# Designing a minibinder against a HigA antidote protein

The target is a HigA family addiction module antidote protein from Alphaproteobacteria, possibly one domain of it. The binding site combines an acidic helical stretch, a neighbouring hydrophobic patch and nearby loops.

Target sequence: MTRITTHPGEILKEEFLVPMELSARQLALAIDIPANRITEILRGRRSVTADTALRLARYFNTSAEFWMNLQVAHDLSKAAAESKKELKRIKPAV

Starting binder, 91 residues: NELAELLEEMEKALDNEDYDKLHETIQELQQAVQQQLQQTQDPQQQAILQLIQNFVDLMDRIYQRGRPKGKPRKHFRFFIFAAKELVKQLQ

Predicted structure:
Amino acid sequence: MTRITTHPGEILKEEFLVPMELSARQLALAIDIPANRITEILRGRRSVTADTALRLARYFNTSAEFWMNLQVAHDLSKAAAESKKELKRIKPAV
Amino acid sequence: NELAELLEEMEKALDNEDYDKLHETIQELQQAVQQQLQQTQDPQQQAILQLIQNFVDLMDRIYQRGRPKGKPRKHFRFFIFAAKELVKQLQ
Repeated sequence: MTRITTHPGEILKEEFLVPMELSARQLALAIDIPANRITEILRGRRSVTADTALRLARYFNTSAEFWMNLQVAHDLSKAAAESKKELKRIKPAV
Repeated sequence: NELAELLEEMEKALDNEDYDKLHETIQELQQAVQQQLQQTQDPQQQAILQLIQNFVDLMDRIYQRGRPKGKPRKHFRFFIFAAKELVKQLQ
């Protein structure tokens, strides 16, 4: 069974902000996003959008696709885990 | 496939807590990805390799902070999984 993959907010917090000693407020100011949006992302309560991914990519020197792929993987793994039985009832067209 | 084999070696090293081997596979992966980027002219293949490079560079940053344990180990394993999935998209 596929496990729910890590939310990109946890990666942002644990692998970027904490090691760099950056606060959510400092990040928010640096990329011009409201601080509460950053904190909600860090808590796993808000998705990383394409706009946020582009801003994070610019600031942290990653691709934007890096953040989007993390978000997509999390969303799909969570949805698959939550809807496993219902998805099995959908018959493939081909 | 060289990248797939290195990722398998890396995962095995992580599982066995063989941190010298883990470091070696990180370095070999970084070099192999960079070499393939230089050899690939297809923009779609280049984009996939760049994503793999982002994950391997992050693995290296985790390793440089110390041997991956706890949450860093969980994240490292997720990056291996993500990189393996991307390698499947290479031609």

The starting binder engages the site through its third and fourth helices. Leu51, Phe55 and Leu58 of helix 3 lie against the target's Phe66, while Lys71, Lys74 and His75 of helix 4 face the acidic stretch formed by the target's Glu10, Glu14 and Glu15.

Each design is compared with the parent sequence, meaning the best one so far. All structures and changes in binding described here are predictions, not measurements.

## 1. A4Q + K74R

This pair leaves predicted binding about the same. Binder position 4, in helix 1, makes no lasting contact with the target as either Ala or Gln. In helix 4, Lys74 forms a salt bridge to the target's Glu10, whereas Arg74 keeps the charge but finds no stable partner here. Neither edit is retained.

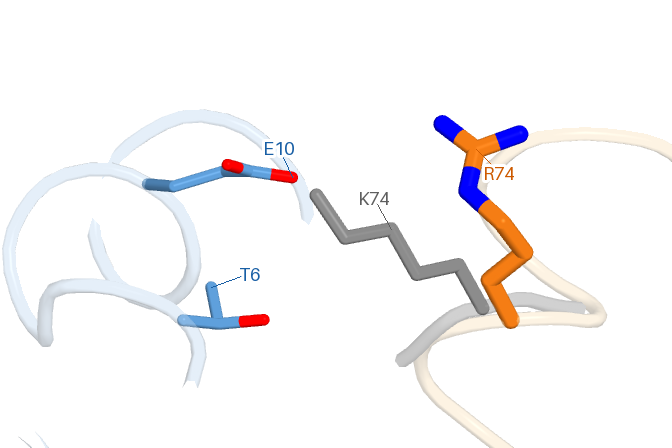
The K74R edit near the target's Thr6 and Glu10, with the old side chain gray, the new one orange and target residues blue. The close-ups each come from a single predicted structure, whose polar contacts are dashed; the text goes by what most predictions agree on, which may be fewer bonds.

## 2. R65F + F78H

These edits are predicted to weaken binding, and the resulting complex cannot be modelled with confidence. In the parent sequence, Arg65 pairs with the target's Glu15 and rests on its Pro19, while Phe78 lies against the target's Thr5 and Leu70. Phenylalanine cannot replace that salt bridge, but without a reliable structure the cause remains uncertain. Both edits are dropped.

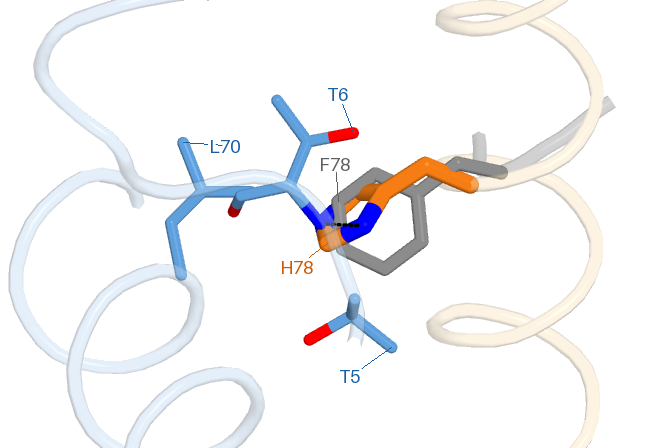
The F78H edit with the target's Thr5, Thr6 and Leu70.

## 3. F78D

This single edit is predicted to strengthen binding. Asp78 gives up the phenyl ring's contact with the target's Leu70 but stays against Thr5, forms a salt bridge with Arg3, and hydrogen-bonds to the backbone and side chain of Thr6. The target's N-terminal loop offers a positive charge and hydrogen-bond donors, which probably suit a carboxylate better than a ring.

Elsewhere, the binder's His75 gains contact with target Thr6, and its Asn54 bonds to the backbone of target Ser63. F78D enters the parent sequence.

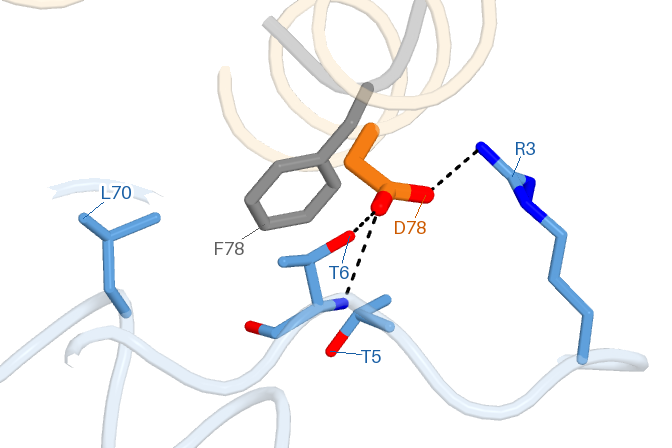
The F78D edit with the target's Arg3, Thr5, Thr6 and Leu70.

## 4. N54Y + F81Y

The pair is predicted to be tolerated, with no clear gain. In helix 3, Asn54 hydrogen-bonds to the target's Ser63 and touches Phe66; Tyr54 exchanges these contacts for packing against Thr62. In helix 4, Tyr81 reaches the target's Arg3, where Phe81 has no consistent contact. A loss at one position may offset a gain at the other, though this design cannot separate them. The parent sequence stands.

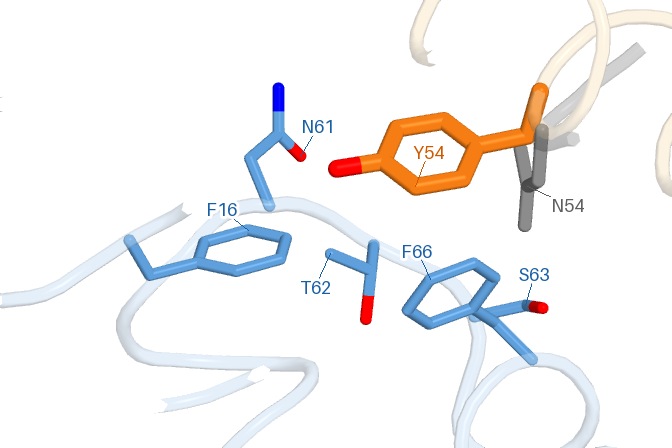
The N54Y edit among the target's Phe16, Thr62, Ser63 and Phe66.

## 5. N54E + K74R

Together these edits give a large predicted gain. Glu54 preserves the hydrogen bonds to the backbone and side chain of the target's Ser63, and its longer side chain lies along Thr62, Ser63 and Phe66. Arg74 forms a salt bridge with the target's Glu10, which Lys74 only grazes in the current parent sequence.

K74R makes no such bridge in design 1, so its behaviour appears to depend on the surrounding sequence. The gain belongs to the pair, and both edits are carried forward.

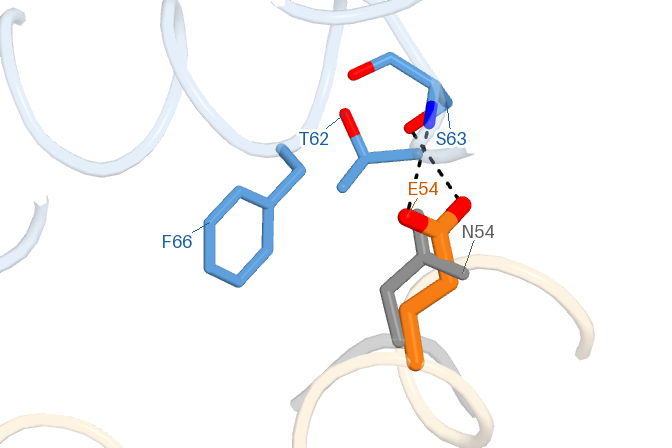
The N54E edit with the target's Thr62, Ser63 and Phe66.

## 6. L51N + P72F

This design comes out far behind in the prediction. Leu51 rests on the target's Glu65 and Phe66, while Asn51 instead hydrogen-bonds to Ser63 and Asn69. Phe72 presses against the target's Glu15, which Pro72 hardly reaches, and the binder's His75 loses its packing on that same glutamate. The new contacts may be poor compensation for uncovering Phe66 and disturbing His75. Neither edit is kept.

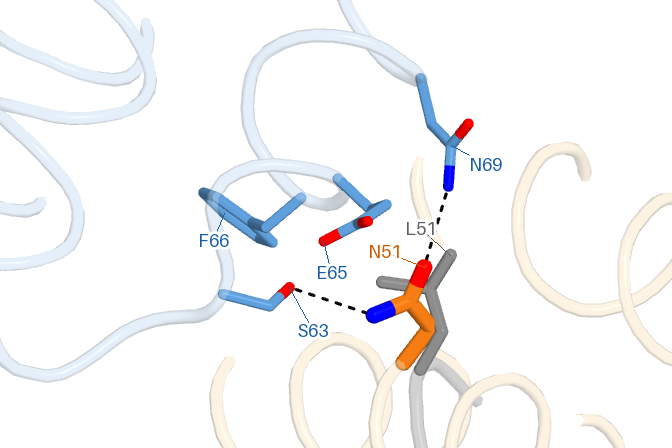
The L51N edit with the target's Ser63, Glu65, Phe66 and Asn69.

## 7. L51Y + E54H

The combination is predicted to be strongly damaging. Tyr51 lies against the target's Ser63 and Glu65 and hydrogen-bonds to the latter, but leaves Phe66. His54 still touches the target's Thr62 and Phe66, yet lacks the glutamate's hydrogen bonds to Ser63. Either loss could contribute, and the parent sequence is unchanged.

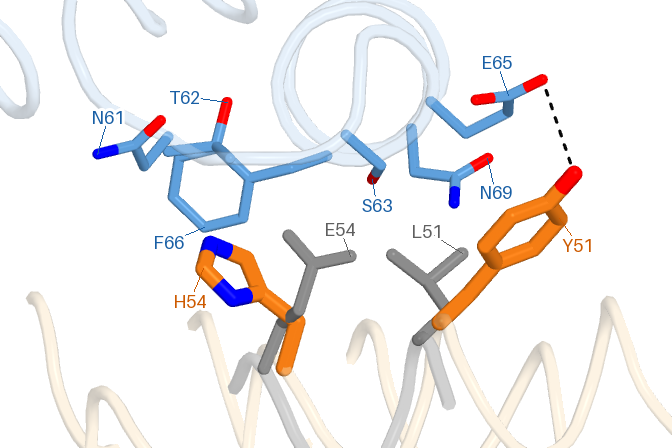
The L51Y and E54H edits near the target's Thr62, Ser63, Glu65 and Phe66.

## 8. E54M

Methionine here underperforms in silico. Met54 covers the same target residues as Glu54, namely Thr62, Ser63 and Phe66, but the hydrogen bonds to Ser63 disappear. The binder's Lys71 also picks up contact with target Glu10. Because only one residue changes and its packing survives, the result suggests that the glutamate's carboxylate contributes something that similar length alone cannot. Glu54 stays.

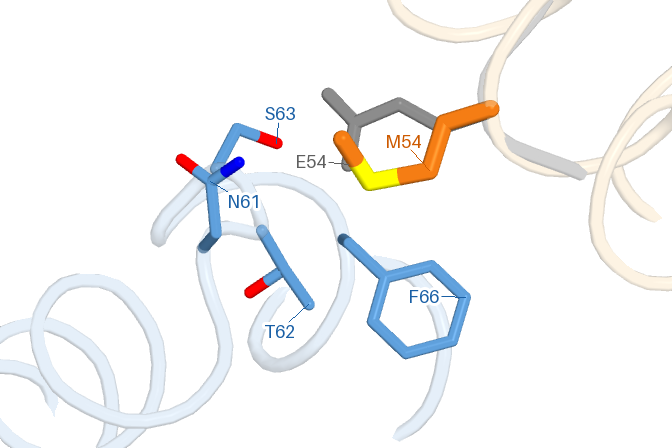
The E54M edit with the target's Thr62, Ser63 and Phe66.

## 9. E54H + H75Y

A large predicted loss follows these edits. His54 manages a hydrogen bond to the target's Ser63 but loses the backbone bond and the surrounding packing. Tyr75 retains much of the footprint of His75, including the bond to target Glu15, but gives up the bond to Glu10 and the contact with Glu14.

The binder's Lys71 also detaches from target Glu14, and its Leu58 from target Phe16. The larger ring may fit poorly among the glutamates, although E54H could share the blame. Both edits are discarded.

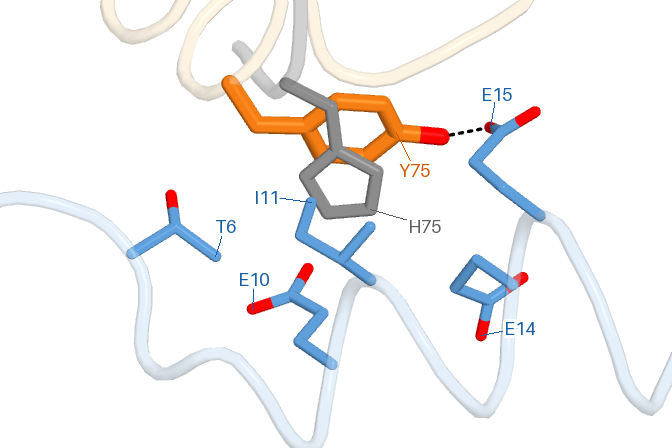
The H75Y edit with the target's Thr6, Glu10, Ile11, Glu14 and Glu15.

## 10. R61L

Predicted binding is essentially unchanged. In this parent sequence, Arg61 of helix 3 only brushes the target's Glu15 and Phe16, and Leu61 makes no persistent contact. Meanwhile, the binder's Arg65 gains a hydrogen bond to the backbone of target Glu15. Position 61 seems peripheral in this setting, and the edit is not adopted.

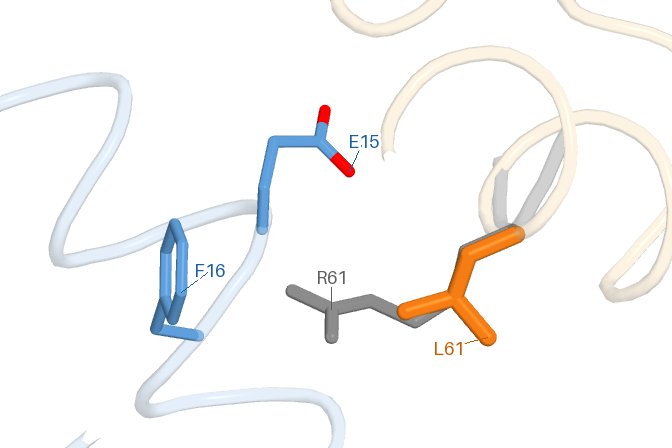
The R61L edit beside the target's Glu15 and Phe16.

## 11. L51F + F81N

This pair is predicted to weaken binding. Phe51 lies against the target's Ser63 and Glu65 without keeping the leucine's contact with Phe66. Asn81 loses the faint contact that Phe81 makes with target Thr5. The binder's Leu58 also leaves target Phe16, while its Lys71 gains contact with Glu10.

Asn, Tyr and Phe at position 51 all lose the target's Phe66, suggesting that leucine's shape matters as well as its hydrophobicity. Each comes with another edit, however, so this remains an inference. The parent sequence is retained.

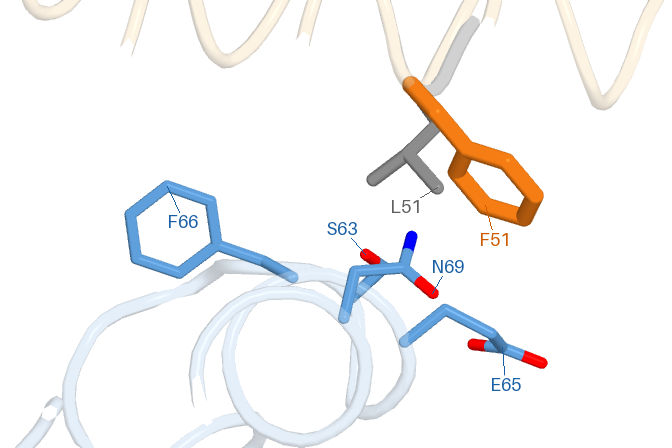
The L51F edit with the target's Ser63, Glu65, Phe66 and Asn69.

## 12. E54P + K71Y

The design underperforms by a wide margin in silico. Pro54 touches only the target's Phe66, with no bonds to Ser63, and the binder's Leu51 slips off Phe66. Proline lacks a backbone amide hydrogen and may distort helix 3. Tyr71 loses the packing and salt bridge that Lys71 makes with the target's Glu14. Neither edit survives.

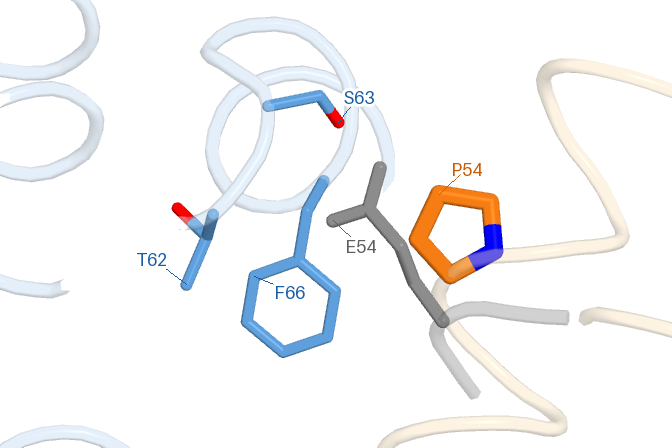
The E54P edit with the target's Thr62, Ser63 and Phe66.

## 13. E54A + K71Y

This design comes out behind in the prediction. Ala54 scarcely reaches the target's Phe66 and has no side-chain group to bond with Ser63, while Tyr71 again fails to engage Glu14. The binder's Leu51 and Phe55 gain contact with target Asn69, but both edits are set aside.

Designs 12 and 13 differ only at position 54, so the milder predicted loss here is consistent with alanine suiting a helix better than proline.

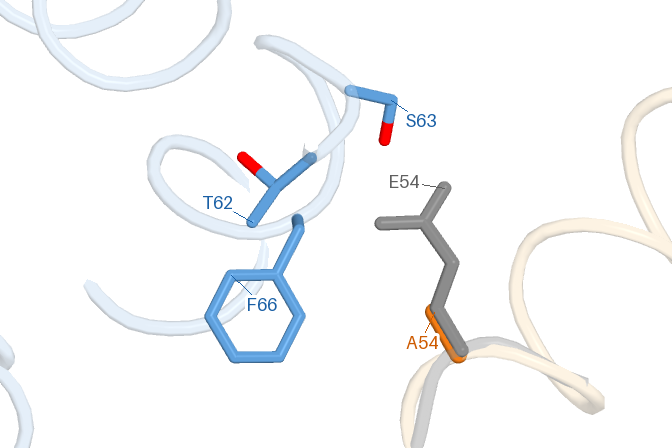
The E54A edit with the target's Thr62, Ser63 and Phe66.

## 14. F55Y + F79L

These edits are predicted to be advantageous. Tyr55 keeps the ring's packing against the target's Phe66 and Leu70, adds contact with Asn69, and hydrogen-bonds to Asn69 and the Phe66 backbone. A hydroxyl plausibly suits this polar edge of the hydrophobic patch. Leu79 is smaller than Phe79, losing target Ile11 and only skimming Leu70.

The binder's Leu51 also gains contact with target Asn69, and its Arg61 with target Phe16. Neither edit is tested alone, so they share the credit and both join the parent sequence.

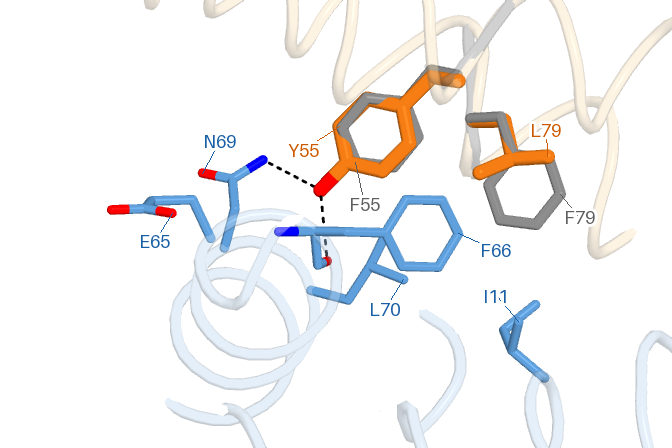
The F55Y and F79L edits with the target's Ile11, Phe66, Asn69 and Leu70.

## 15. H75L + R77Y

The result is a predicted loss. Leu75 still touches the target's Thr6, Ile11 and Glu15, but cannot reproduce the histidine's hydrogen bonds to Glu10 and Glu15. Position 77 has only a glancing contact with target Arg3, as either Arg or Tyr.

Other contacts shift too: binder Arg74 reaches target Arg3, Leu58 moves from target Phe16 to Glu15, and Arg65 and Lys71 lose packing on target Pro19 and Glu14, respectively. As in design 9, replacing His75 accompanies a wider disturbance. Both edits are dropped.

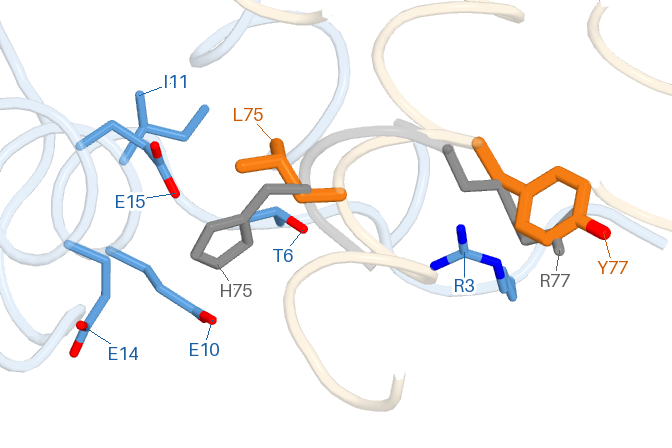
The H75L and R77Y edits with the target's Arg3, Thr6, Glu10, Ile11 and Glu15.

## 16. A47Q + R77Q

The pair is neutral in the prediction. Gln47 in helix 3 adds a hydrogen bond to the target's Glu65, where Ala47 has no lasting contact. Gln77, like Arg77, only grazes target Arg3. The extra bond brings no evident benefit, perhaps because it competes with water at the interface's edge. The parent sequence stays.

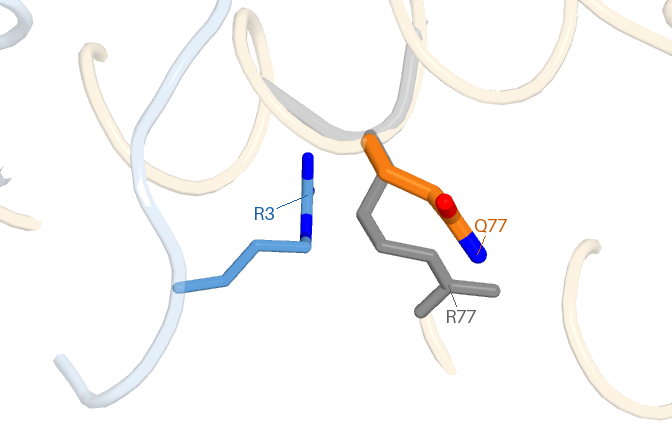
The R77Q edit beside the target's Arg3.

## What this target wants from a binder

Design 14 is the best overall, carrying N54E + F55Y + K74R + F78D + F79L. It comes out far ahead of the starting binder in the prediction, with a confidently modelled interface.

Final sequence: NELAELLEEMEKALDNEDYDKLHETIQELQQAVQQQLQQTQDPQQQAILQLIQEYVDLMDRIYQRGRPKGKPRRHFRDLIFAAKELVKQLQ

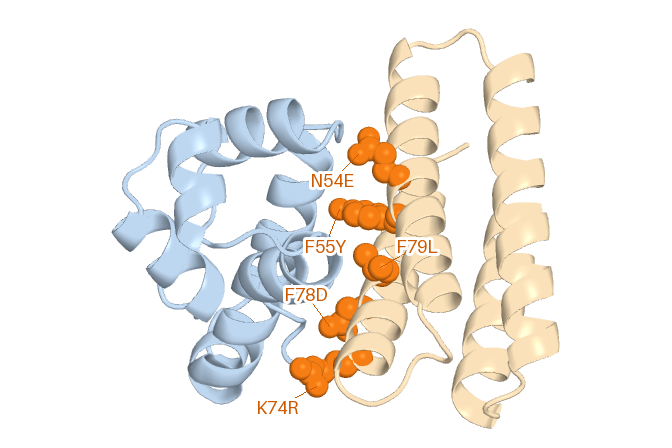
The final complex, with the target pale blue, the binder pale orange and side chains that differ from the start shown as orange spheres.

On binder helix 3, the predictions favor hydrophobic cover for the target's Phe66, supplied by Leu51, Tyr55 and Leu58. Polar groups border it: Glu54 bonds to target Ser63, and Tyr55, favored together with Leu79, bonds to target Asn69.

Facing the acidic stretch, the favored binder keeps positive side chains, with Arg65, Lys71 and Arg74 pairing with the target's Glu15, Glu14 and Glu10, respectively. His75 sits among those glutamates and hydrogen-bonds to Glu10 and Glu15. The target's N-terminal loop calls for the opposite charge, and Asp78 engages its Arg3 and Thr6.

The predictions argue against Met and especially Pro at binder position 54. With less certainty, since the edits come in pairs, they also discourage His or Ala at 54, Asn or aromatic rings at 51, and replacing Arg65, Lys71 or His75. Binder positions 4, 47, 61 and 77 appear more forgiving.